# Minibinder mutations against a group 1 glycosyl transferase

The target was a group 1 glycosyl transferase from the TACK group.

Target sequence: MWLKARREGHGIFTPIFYVGTKMFARDRGIESTVDLDLIMKISGIAKEEKADYLICHDQFTAIGCLKAFERNKIPFSVFVHEKVTNYSLPILGKIINNLEKKVFIKAKKVFAVTDKVARTVYEKHGINAISNYPGMDKISEKSFREKENYLITVSFWDLGRKPWDYIEVIKNVDDYKLLFVGNWRVKKAKEYFLKKVKEEGIESKVEMLEGVSESKLHELYDKSKFLIRFGYGEYGLATPFIEAMQHTLPVIINDELGTADLAKRYNVGLVIHGINIKEIKEFLKNMNENKYKELQLGIAKIQREYTWENHTKN

Starting binder: MIIIHVGFPKDKGLRFIAIQDDDGTLEIFNANTMELLFEAKLPKNSRSRVAKKVFEFRIALARKLR

Co-folded model of the target and the binder:
């Protein structure tokens, strides 16, 4: 029914639930987390489509999957994409926390996108989520000698991504240049970044690229010696890390990045605490072809173990 | 077997519903408007290929913004 209406240009699930959800979430500090419009319509869509199974992405959307299970016995799994926190609103927070726990108890499987996310599920609810990283099947590999002395960083840049921390790195590192890739969410953040590059006199060490095609990004990964990417409290996936693993590209990351535990386990680069310029400088100064190959061998283990086939076996 | 992926964390203001039909057609919709965003034909009972394609769709959208 709704697919037929959609194909005929009728948006039958749209306005009142979406508006109400947005207003409610904003007022209670849970904006964009709880989508009542989607929650209310999941059960109907699943029944109409005769779904055999639901894969529910985030635990709040999964409230709708729980309803589908209770009403129509459609089993579901849930993927938790970011750290689970306590919602401290008096009555509403308690209701949401209880629904979140019920979702995890009733789900056939609870997955977390990283080990860090899985830990937060356990810390809050005592539930053992399965760490289930996306597939990192190999795309390419270039040797140390085939690569240029670039550090590449990739993001959708804003103030929270702290683009200036990469300036602090590159101004203190000899023989490397920075490929600073990505569009800017906030115009003022870009203006500040460019101003800092000029003030530090490092224009010759920084190449800023926007609007980069997929094929061009692959070339930049292959040409670079390291991905550099810092996390600042997010525990979920950093997709450039996933892409770096596929391109057999060693990393320089901090231990706050959601994929840091995986990087340590397989020895695929430098994992620092905070933004430790001295440690980065020493790592790069001491790098050679043999050490680089050791890092790439660790990445090869990830590529063999974290395939899309293995992801779906869980 | 018909598997539906639903929700996804809000990314650039969007959430998605991905449905594979009995004939192997994968359709990805804007979860709020039900506008069709992406369509592909995949082999039936290929859960890894569906999961991979859904993930690639999300990355491609993120790349357009990056």

All structures and changes in binding below were predicted, not measured.

## The pairing strand and the helix at target Trp308

In step 1, the V6I+F55K mutations sharply reduced predicted affinity. On the binder's first strand, Ile6 kept the backbone hydrogen bonds to target Ile55 and His57 and traded packing against Cys56 for Leu54. On the binder's helix, Lys55 still met target Trp308 but lost Pro134. Lysine may suit that nonpolar patch poorly, though neither mutation was tested alone.

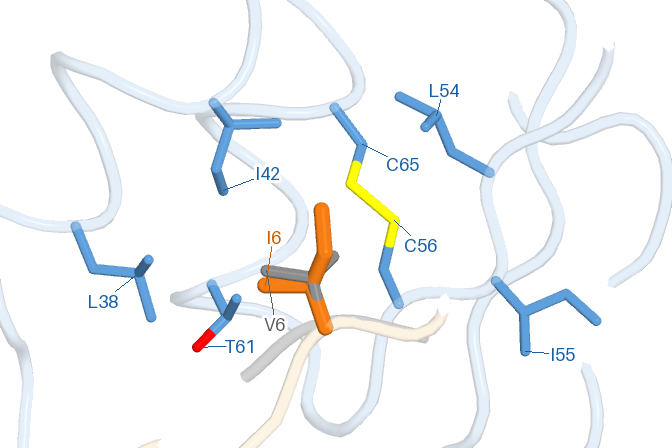
V6I, with the old side chain gray, the new one orange, and target residues including Leu38, Ile42, Leu54 and Cys56 blue. Here and below, any dashes link polar atoms that lie close in one sampled model; the text goes by what most predictions agree on, which may be fewer bonds.

In step 2, the binder bearing S48A+K52V was predicted to stick far worse than the starting design. Binder residue 48 kept target Thr312 but let go of Trp308, as did binder Ala51, while Val52 stayed against that ring. The helix may have sat less snugly.

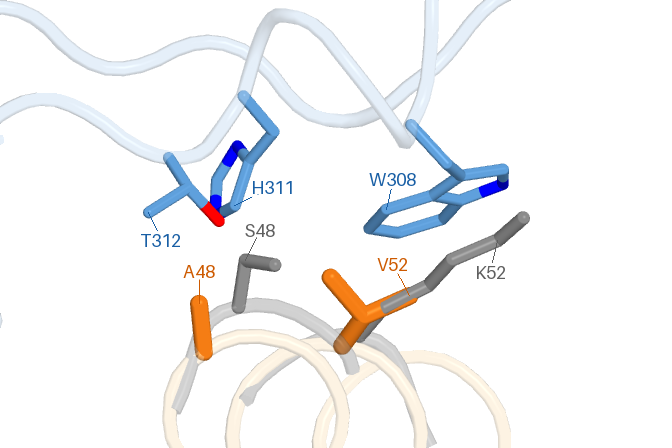
S48A+K52V near target Trp308, His311 and Thr312, with the old binder overlaid on the new pose.

When K10P+K52F was modeled in step 3, the complex was strongly destabilized. Binder loop residue 10 had no lasting target contact either way, and Phe52 lay against target Trp308 as lysine had. The contacts explained little, although proline could have restricted the loop.

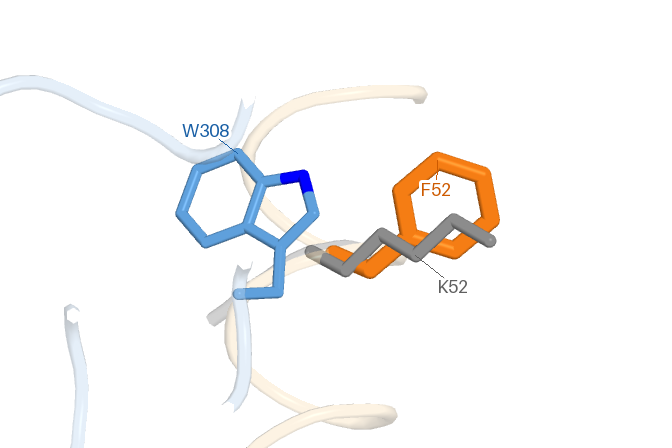
K52F beside target Trp308.

In step 4, D21Y+F55Y enhanced predicted affinity and was carried forward. On the binder's second strand, Asp21 had sat near the similarly negative target Glu49, whereas Tyr21 hydrogen-bonded to it. Binder Tyr55 preserved the packing against target Pro134 and Trp308. Replacing repulsion with a hydrogen bond was a plausible benefit, but the two contributions were not separated.

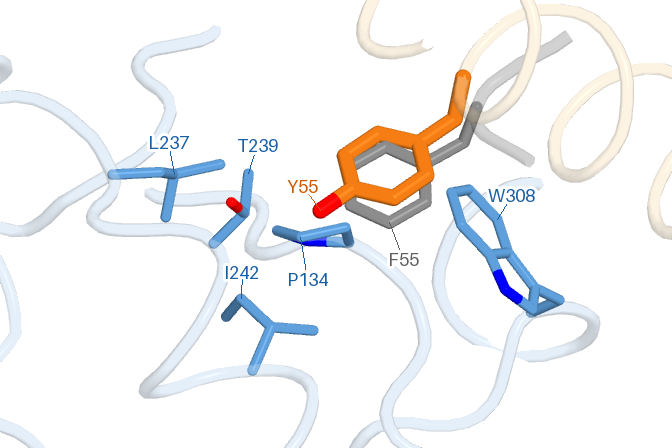
F55Y among target Pro134, Leu237, Thr239, Ile242 and Trp308.

In step 5, the binder bearing R47L+I59L was expected to stick worse than the best design so far. These helix positions still touched target Thr312 and Thr239, respectively, so the contacts left the decline unexplained.

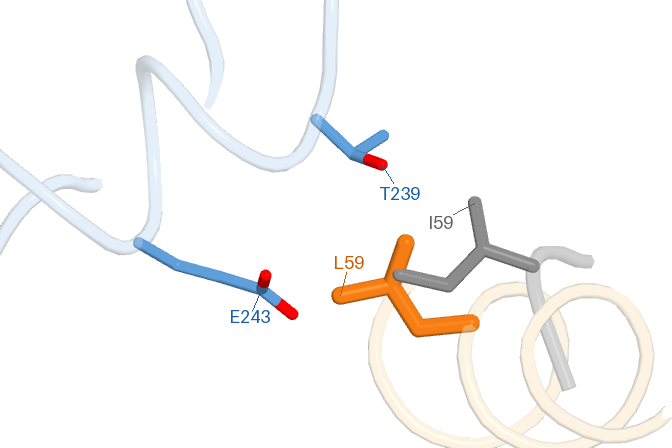
I59L near target Thr239 and Glu243.

When H5Y+G7V was modeled in step 6, the complex was stabilized, and both mutations were kept. Binder Tyr5 rested on target Ile55, as histidine had. Binder Val7 packed against target His57, which glycine had only grazed, and binder Phe8 gained a backbone hydrogen bond to that histidine. Valine and tyrosine both favor beta structure, so together they may have steadied the strand pairing.

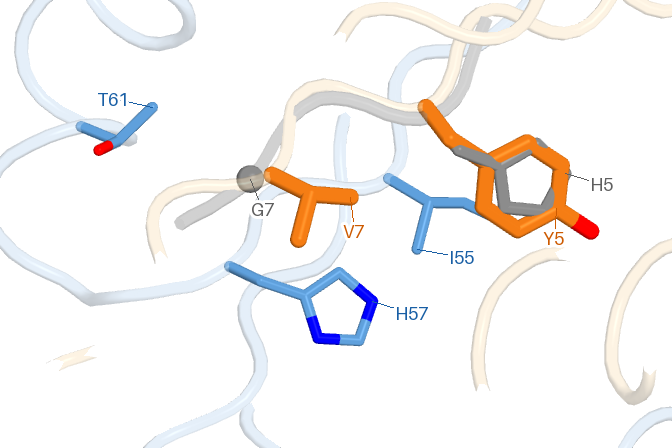
H5Y+G7V alongside target Ile55, His57 and Thr61.

In step 7, T33D+S48P was roughly neutral for predicted affinity and was not kept. Binder loop residue 33 still only brushed target Arg6, so the added negative charge found no salt bridge. Binder Pro48 met target Trp308 and Glu309, just as serine did in the best design so far.

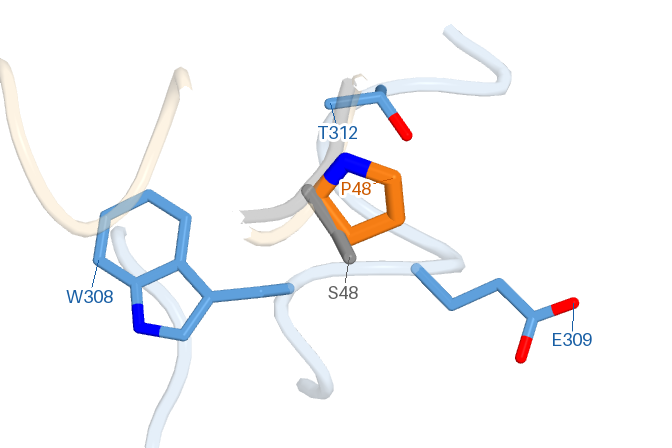
S48P near target Trp308, Glu309 and Thr312.

## The helix arginines and the start of the strand

In step 8, the binder bearing R58S+R63L was predicted to stick worse than the best design so far. Binder Arg58 had hydrogen-bonded to target His81, and binder Arg63 had formed salt bridges with target Glu214 and Glu243. The replacements lost these interactions, presumably because serine was too short and leucine offered no charge to the acidic patch.

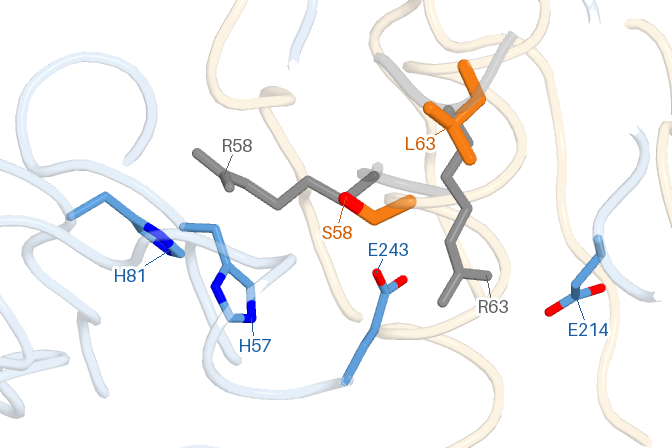
R58S+R63L with target His57, His81, Glu214 and Glu243.

When I4Y+R58H was modeled in step 9, the complex was greatly destabilized. Binder Ile4 had packed against target Glu49, Ala51 and Leu54 while pairing with the backbone of Tyr53 and Ile55. Tyrosine lost all of this, suggesting a poor fit beside the paired strands. Binder His58 still touched target His81, but without arginine's hydrogen bond.

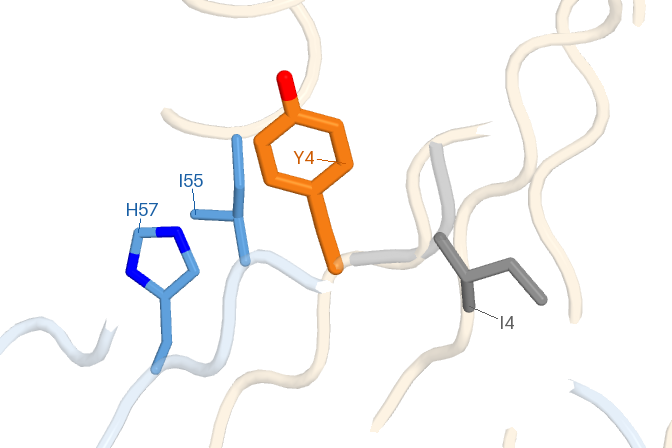
I4Y near target Ile55 and His57, with the old binder overlaid on the new pose.

In step 10, I2F+R58H greatly reduced computed affinity. Binder Phe2 kept its strand pairing and reached target Glu49, but lost an additional hydrogen bond from its backbone to target Asp52. Binder His58 made no persistent contact. Either loss could have mattered.

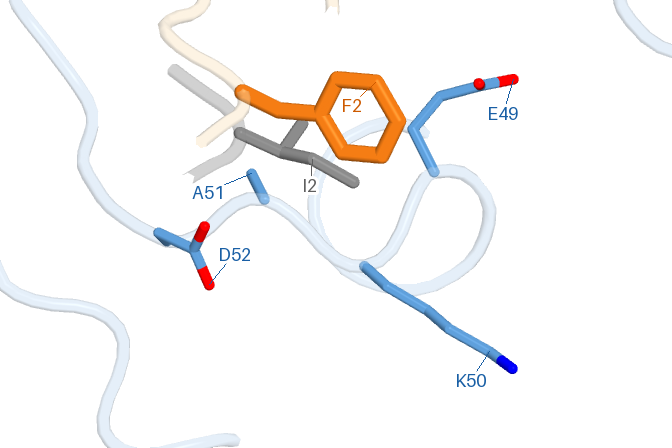
I2F beside target Glu49, Lys50, Ala51 and Asp52.

## The loops, helix ends and neighboring strand

In step 11, the binder bearing E35K+S48A was predicted to stick better than the best design so far and took its place. Binder loop residue 35 had no steady partner before or after, and Ala48 retained target Trp308 and Glu309, so local contacts did not explain the gain. Elsewhere, binder Phe8 picked up target Ile39 and Ile42 and a backbone hydrogen bond to target Thr61, which may have helped. S48A had also appeared in step 2, so its partner mutation or the surrounding sequence apparently mattered.

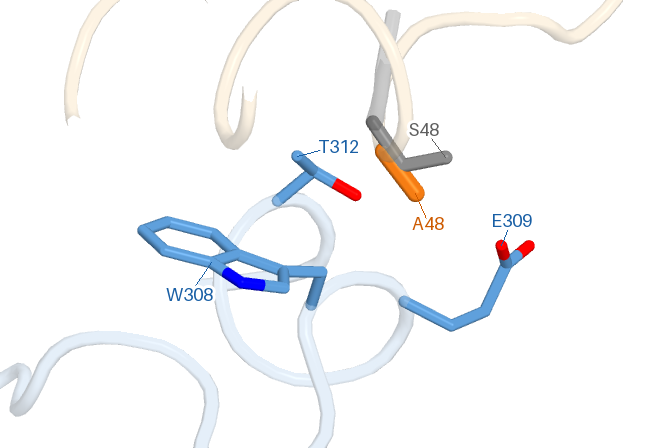
S48A near target Trp308, Glu309 and Thr312.

When N32R+R66Q was modeled in step 12, the complex was destabilized. The binder's terminal Arg66 had hydrogen-bonded to target Asn183 and Thr239 and formed a salt bridge with Glu243, whereas glutamine merely rested against target Phe156. Binder loop residue Arg32 gained a backbone hydrogen bond to target Lys41, but the binder shifted, perhaps for want of its terminal anchor.

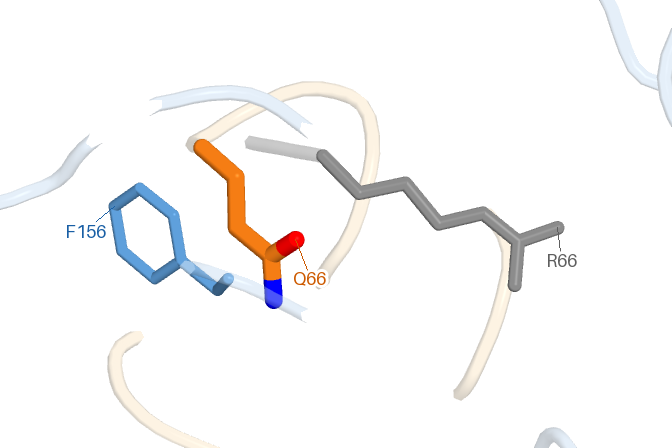
R66Q beside target Phe156, with the old binder overlaid on the new pose.

In step 13, I4F+Y5R sharply reduced predicted affinity. Binder Phe4 added contacts with target Ile45 and Ala46, and Arg5 stayed on target Ile55. However, the binder moved, and its Phe8 lost target Ile39, Ile42 and the backbone bond to His57. Extra local packing seemingly came at a cost farther along the strand.

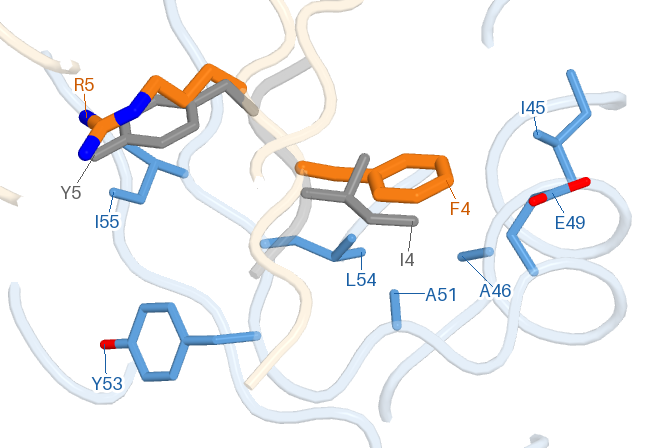
I4F+Y5R among target Ile45, Ala46, Glu49, Leu54 and Ile55.

In step 14, the binder bearing I2R+K52W was expected to stick far worse than the best design so far. Binder Arg2 added a hydrogen bond to the backbone of target Glu49, and Trp52 reached target Asp137 as well as Trp308. Meanwhile, binder Phe8 lost target Leu38, Ile39 and Ile42, which may have outweighed those additions.

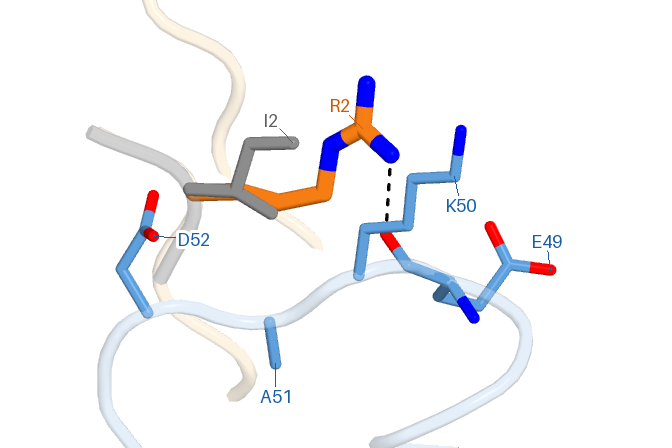
I2R beside target Glu49, Lys50, Ala51 and Asp52.

When I4L+L65Y was modeled in step 15, the complex was destabilized. Binder Leu4 kept the strand pairing but exchanged target Glu49 and Ala51 for Ile45. On the binder's helix, Tyr65 reproduced leucine's contacts with target Phe156 and Asn183. Binder Phe8 again left its hydrophobic patch, hinting that even altered branching at position 4 might be felt along the strand.

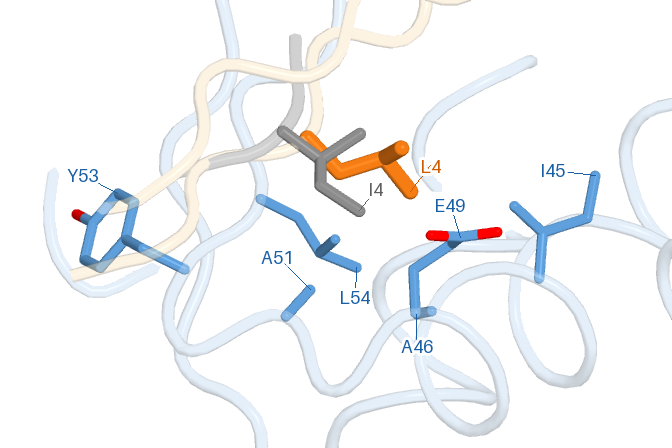
I4L among target Ile45, Glu49, Ala51 and Leu54.

In step 16, K10D+R15G reduced predicted affinity. Unlike in step 3, binder Lys10 had by now settled against target Ser32, Val34 and Phe60, with backbone hydrogen bonds to Thr33. Binder Arg15 also bonded to target Thr33 and touched Leu38. Neither replacement held on to the target, suggesting that this loop benefited from long, positive side chains.

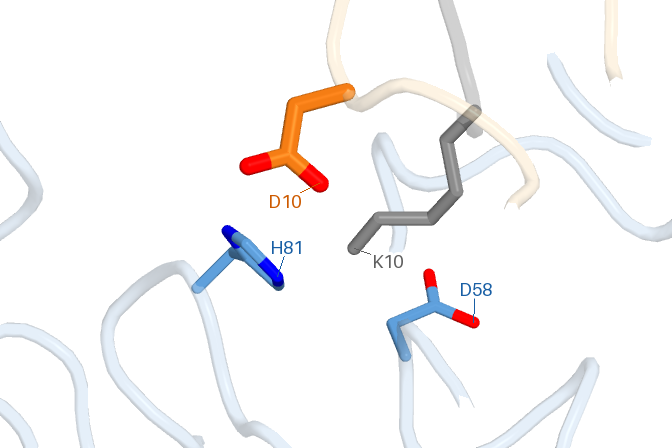
K10D with target Asp58 and His81, with the old binder overlaid on the new pose.

## The whole interface

The best design overall came from step 11 and carried H5Y+G7V+D21Y+E35K+S48A+F55Y. It was predicted to bind far better than the start, with a confidently modeled interface.

Final binder: MIIIYVVFPKDKGLRFIAIQYDDGTLEIFNANTMKLLFEAKLPKNSRARVAKKVYEFRIALARKLR

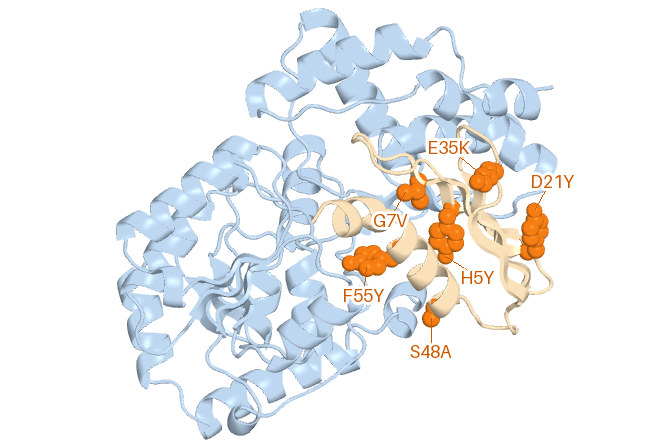
The final complex, with the target pale blue, the binder pale orange and the mutated side chains as orange spheres.

The predictions favored a binder strand paired with target residues Asp52 to His57, carrying beta-branched Ile2, Ile4, Val6 and Val7, along with Tyr5. They also favored binder Phe8 against the target's hydrophobic Leu38, Ile39 and Ile42, and an uncharged hydrogen-bonding residue at binder position 21 facing target Glu49.

On the binder's helix, the preferred designs had an aromatic residue at 55 against target Pro134 and Trp308, with Ala48 and Lys52 nearby. Binder Arg58 engaged target His81, binder Arg63 and Arg66 matched the target's acidic Glu214 and Glu243 patch, and binder Lys10 and Arg15 held the target loop around Thr33.

The predictions disfavored removing those positive side chains or replacing binder Ile2, Ile4 or Lys52, even when a bulkier residue added contacts. Because the mutations came in pairs, each of these single-position preferences remained an inference.